Client: My target is a response regulatory domain-containing protein from an unclassified Halobacteriovorax: MKLDGTFDVRAKKLQDHNKTKIRSYQKRVVIVDDCPKMTNYLKPILESDYQLEVITFNDEYEAVDYITAYDVDLVIIDINLNDTNGMSVKRVIKSLSSADISYIFISQDVNYRSLVENSGDDFPAFIQKPVASAVLKKTVYNLLYRESYQNIV

The starting minibinder is: MSKPLDPKSFNDEVKSFLSKLFKYFKDKLKKEGASPEAIRALEELFRRVMEEFDRELEAEEKNQ

Computed backbone of the complex, before any changes:
Amino acid sequence: MKLDGTFDVRAKKLQDHNKTKIRSYQKRVVIVDDCPKMTNYLKPILESDYQLEVITFNDEYEAVDYITAYDVDLVIIDINLNDTNGMSVKRVIKSLSSADISYIFISQDVNYRSLVENSGDDFPAFIQKPVASAVLKKTVYNLLYRESYQNIV
Amino acid sequence: MSKPLDPKSFNDEVKSFLSKLFKYFKDKLKKEGASPEAIRALEELFRRVMEEFDRELEAEEKNQ
Repeated sequence: MKLDGTFDVRAKKLQDHNKTKIRSYQKRVVIVDDCPKMTNYLKPILESDYQLEVITFNDEYEAVDYITAYDVDLVIIDINLNDTNGMSVKRVIKSLSSADISYIFISQDVNYRSLVENSGDDFPAFIQKPVASAVLKKTVYNLLYRESYQNIV
Repeated sequence: MSKPLDPKSFNDEVKSFLSKLFKYFKDKLKKEGASPEAIRALEELFRRVMEEFDRELEAEEKNQ
């Protein structure tokens, strides 16, 4: 839920910054995992698609700062972060932003799958670690392009 | 459903993260030289967000 437009000032400042960029991306994906080896693994898998801008964070506070300040289409987030649970991070983002953001949760613990998939009417996805490249790509494209696919018919 | 997530513990964790997040924002604004008025505006936003969050979490607990 967005309160009274305090974030409107921040969004306008960032829109002006984005107008100076040389290249435009259609979809923006944020990856949040406190392990740098994981974000370094995941980022290039998705960057092979020039229509995606991929931003990584190893700090959930920096991630939320970015997500509430920029237009983000998809957040890929580890459930087990150093200071918090990734589901808690999503809950806070939804309180701070009215943006329509899709979510993928990643965990070694498969028991989180049902909790994630039943956590709301926005139907977030779950991927069990280790993350296979093909599974990640398929899941990302299904979430980012399902609306466009349906509208084409 | 036998789940490891206790609703009260989840709600407490969410509130804890939200508090830490607003501390992060306040510290960042201070480092950037924000005016006392800007800091007060952020503190007011935090209070409003926390109040709305408490209402939403309590509603979710009643539905459980």

Where do they meet?

Consultant: The binder's two helices lie against a mostly helical target surface. Hydrophobic residues there, including F7, Y61, V64, V92 and L96, are bordered by charged D65, D83 and R91. Every structure and binding change here is computed, not measured.

Client: The first trial makes the binder substitutions P4->I/K20->R. What happens?

Consultant: The variant is predicted to bind more tightly and becomes the incumbent. P4, in the N-terminal loop, only grazes target L115, whereas isoleucine rests against it, N85 and Y112. Arginine keeps lysine's contact with target Y61, adding a hydrogen bond there and a salt bridge to D83. The pose also shifts, so credit is hard to assign.

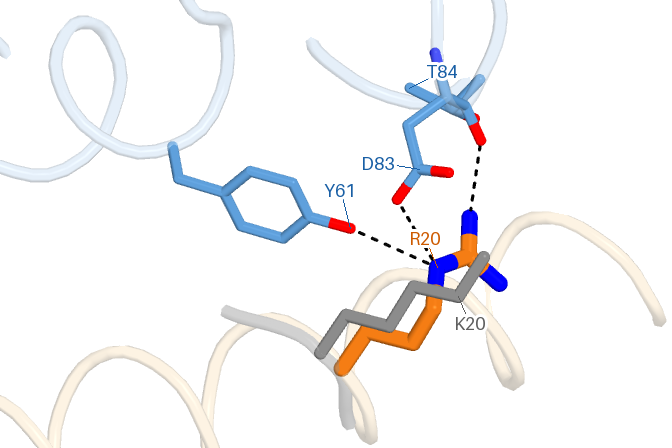
K20->R near target Y61, D83 and T84, with the old side chain gray, the new one orange and target residues blue. Only one of the repeated predictions is pictured each time, with dashes for its possible hydrogen bonds; the text counts only contacts that most of the models share.

Client: And F10->M/F17->Y, both in the first helix?

Consultant: Predicted affinity falls. Methionine gives up the ring's packing against target M87 and S88. Tyrosine keeps F17's contacts and hydrogen-bonds to the target's E60 backbone, but the salt bridges to target D83 and R91 disappear. Lost packing at position 10 may contribute.

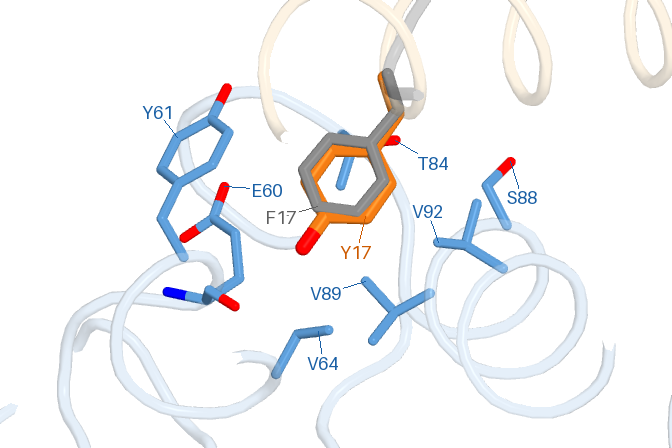
F17->Y among target E60, Y61, V64, T84, V89 and V92.

Client: What about E13->D/E56->D?

Consultant: It scores level with the incumbent, which stays. The shorter D13 trades a hydrogen bond to target T84 for bonds to S88 and the N85 backbone. On the second helix, D56 still pairs with target R91, so either acid seems to serve.

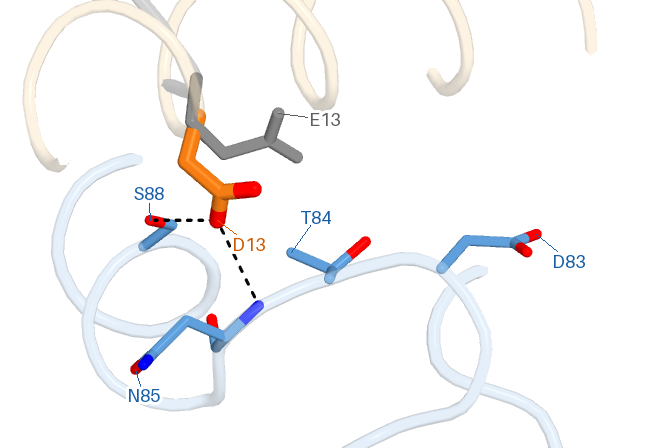
E13->D beside target T84, N85 and S88.

Client: How does L18->F/A41->L fare?

Consultant: It is predicted to bind worse. Phenylalanine extends leucine's contact from target V92 to L96, while L41 finds no lasting target partner. Binder E13 loses its hydrogen bond to target T84, and R20 its salt bridge. Neither substitution's own contacts explain the drop.

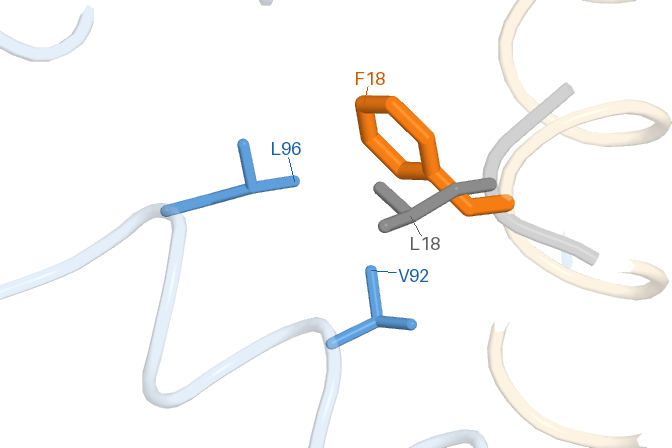
L18->F facing target V92 and L96.

Client: Next is F25->M/E56->D.

Consultant: Predicted binding is essentially unchanged, so neither is kept. Methionine lies against target D65 as phenylalanine does, and aspartate again preserves the salt bridge to target R91.

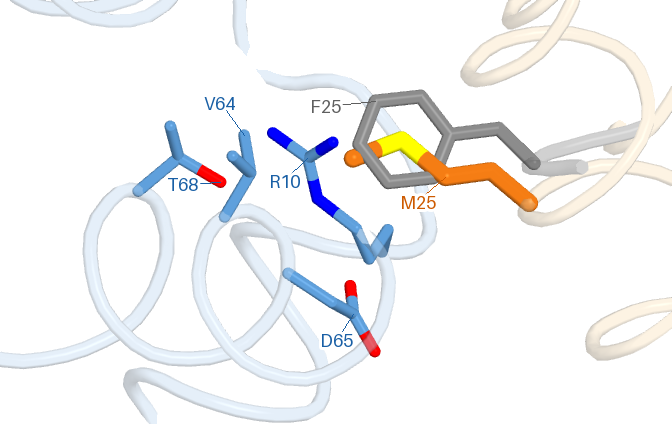
F25->M near target V64 and D65.

Client: And R20->K/F25->M?

Consultant: This scores about even with the incumbent, which remains. M25 again touches target D65. Lysine retains packing on target Y61 but loses arginine's hydrogen bonds and salt bridge. Those appear dispensable, hinting that I4 matters in the first trial.

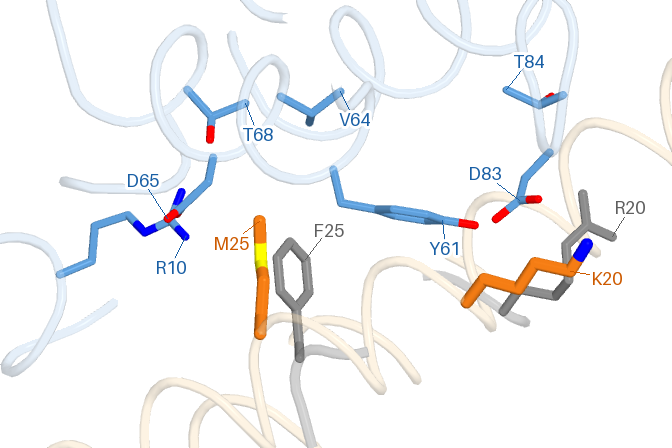
R20->K/F25->M with target Y61, D65 and D83.

Client: What does V14->S/F53->W do?

Consultant: The pair is predicted to boost binding, and both carry forward. Valine only packs against target S88 and R91, whereas serine's hydroxyl hydrogen-bonds to S88. On the second helix, tryptophan spreads beyond target R91 to V92 and S95, hydrogen-bonding to the latter. Binder N11 also gains a bond to target R91. Either substitution could be responsible.

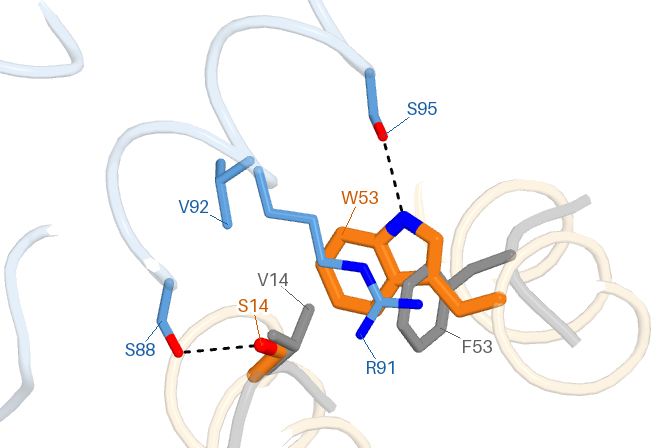
V14->S/F53->W against target S88, R91, V92 and S95.

Client: How about L42->E/L45->G?

Consultant: That variant is predicted to bind more weakly. These second-helix leucines touch target T6 and L96 respectively, and neither replacement holds a contact. Hydrophobic cover is lost, and glycine may also loosen the helix.

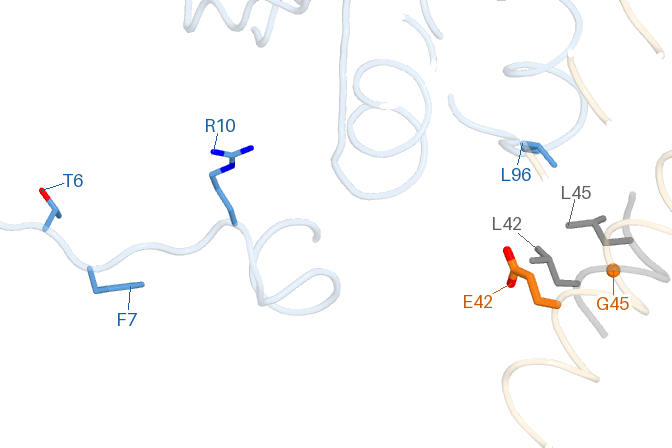
L42->E/L45->G near target T6, F7 and L96.

Client: Then E13->M/W53->F/N63->A?

Consultant: Predicted affinity rises, making this the incumbent. Methionine exchanges a hydrogen bond to target T84 for packing on N85. The restored F53 lets go of target S95 but keeps R91 and V92, and its backbone bonds to R91. Position 63 stays off the interface. Binder S14 gains hydrogen bonds to target S88 and R91. No single cause is isolated, but tryptophan appears unnecessary.

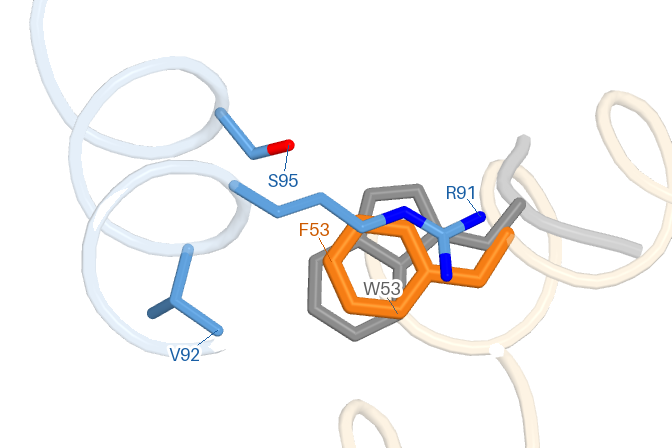
W53->F beside target R91, V92 and S95.

Client: What comes of M13->S/L18->W/R20->K?

Consultant: Predicted binding holds steady, and the incumbent stands. Serine only brushes target N85, and lysine loses the D83 salt bridge, while tryptophan adds target L96 to V92. Gains and losses may cancel. Bulk at position 18 can apparently be accommodated.

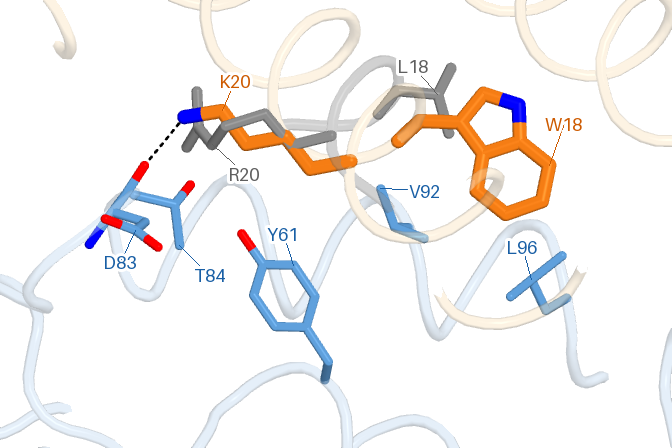
L18->W/R20->K with target Y61, D83, V92 and L96.

Client: And L45->V/E52->P?

Consultant: It scores far below the incumbent. Valine loses leucine's hold on target F7 and L96. E52 hardly meets the target, but proline lacks the backbone NH a helix needs and probably distorts the second helix. Binder S14's bond to target R91 also goes.

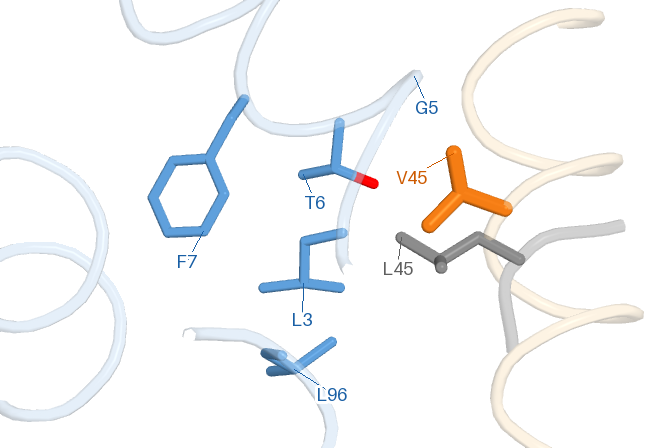
L45->V near target F7 and L96.

Client: What about F17->V/L21->R/L29->E?

Consultant: It is predicted to bind far worse, with no reliable placement on the target. In the incumbent, F17 nestles among target Y61, V64, V89 and V92, L21 adjoins it on Y61 and V64, and L29 lies off the interface. Shrinking the ring and putting a charge beside it plausibly wrecks this hydrophobic center, though that cannot be read from contacts.

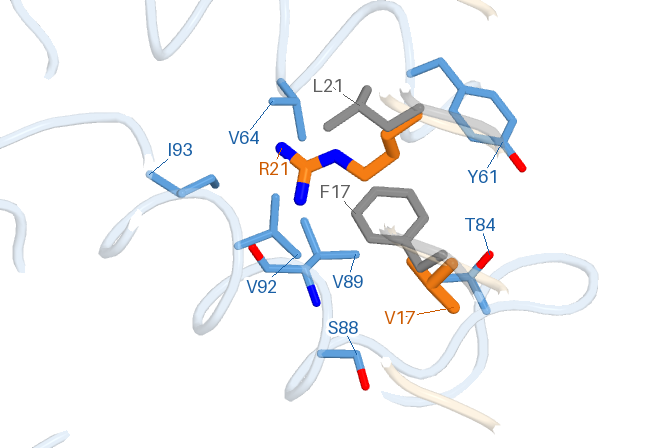
F17->V/L21->R, laid onto the incumbent's pose, with target Y61, V64, V89 and V92.

Client: And F17->V/L18->Q/F53->L?

Consultant: Predicted affinity falls sharply, and the pose moves. Of the ring's partners, V17 keeps only target T84. Glutamine still touches target V92, but L53 loses it. Both trials containing V17 drop steeply, which suggests the ring matters, although neither tests it alone.

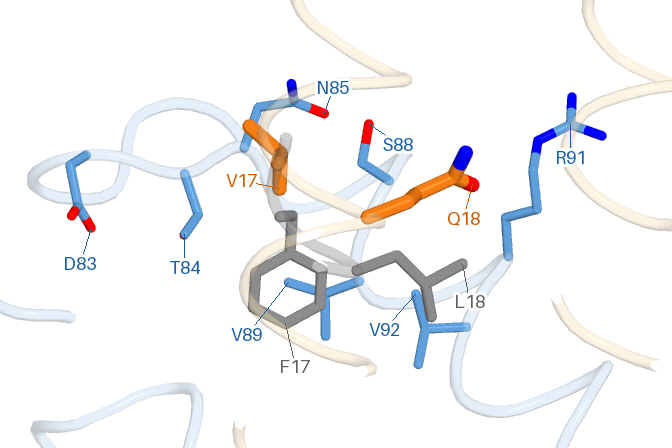
F17->V/L18->Q near target T84, V89 and V92.

Client: How does F25->W/E56->K compare?

Consultant: This is predicted to diminish binding. Tryptophan trades target F7 for L96 and hydrogen-bonds to D65. Lysine breaks the salt bridge with target R91 and brings a like charge near it. Since aspartate is tolerated at 56, the reversal is a reasonable suspect.

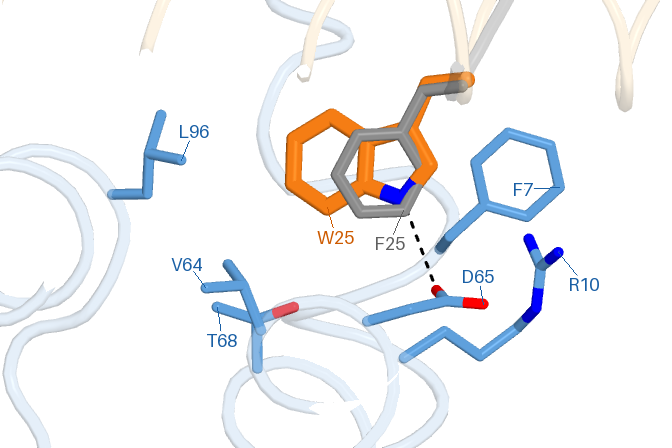
F25->W among target F7, V64, D65 and L96.

Client: What of A38->E/L42->F/F53->L?

Consultant: The variant scores below the incumbent. E38 loses alanine's faint touch on target T6, and F42 meets target F7 as leucine does. L53 again loses target V92 and the backbone bond to R91, while binder N11 and S14 release R91 too. An aromatic at 53 may help organize that cluster.

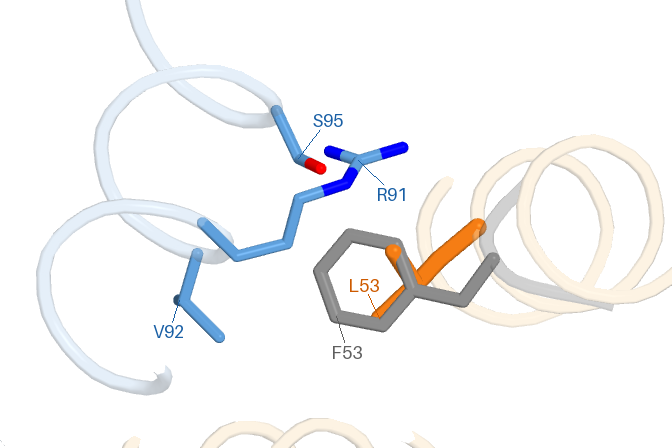
F53->L beside target R91, V92 and S95.

Client: And F10->W/Y24->Q?

Consultant: It is predicted to bind more weakly. Despite its size, tryptophan only skims target M87, S88 and R91, where phenylalanine sits snugly. Glutamine keeps target Y61 but loses tyrosine's reach to E62 and D65. Both changes thin the first helix's packing.

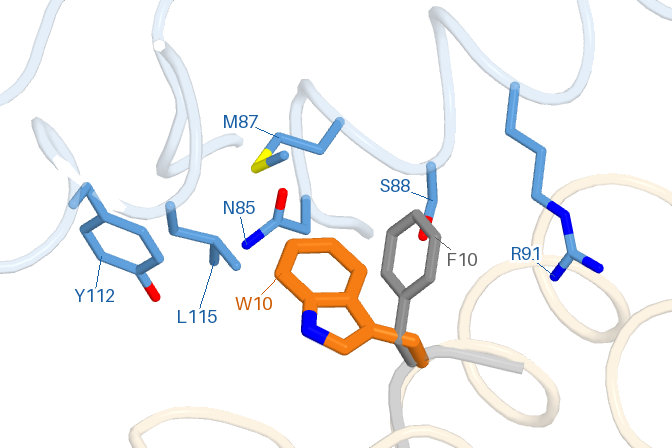
F10->W near target M87, S88 and R91.

Client: Which design comes out best overall?

Consultant: The incumbent from the ninth trial, carrying P4->I/E13->M/V14->S/K20->R/N63->A. It is predicted to bind far better than the start, with a confidently modelled interface: MSKILDPKSFNDMSKSFLSRLFKYFKDKLKKEGASPEAIRALEELFRRVMEEFDRELEAEEKAQ

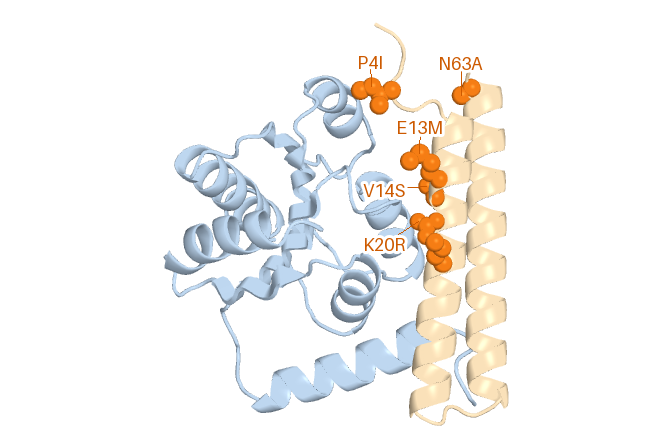
The final complex, with the target pale blue, the binder pale orange and side chains that differ from the start as orange spheres.

Client: So what does this target want from a binder?

Consultant: The predictions favor a hydrophobic center with polar partners around it, though combined substitutions leave individual roles inferred. Binder F17 and L21 cover the patch around target Y61 and V64, flanked by F10 on target M87 and S88 and Y24 on Y61, E62 and D65. Binder L42, L45 and F46 cover target F7, the latter pair also reaching L96, and I4 meets target N111 and Y112.

Target R91 suits an aromatic at binder position 53, an acid at 56, and hydrogen-bonding side chains such as N11 and S14. Positions 13, 18, 20 and 25 look more forgiving. The predictions argue against shrinking 17, 45 or 53, replacing F10 with methionine or tryptophan, charging 21 or 42, placing a positive charge at 56, and putting proline or glycine in the second helix.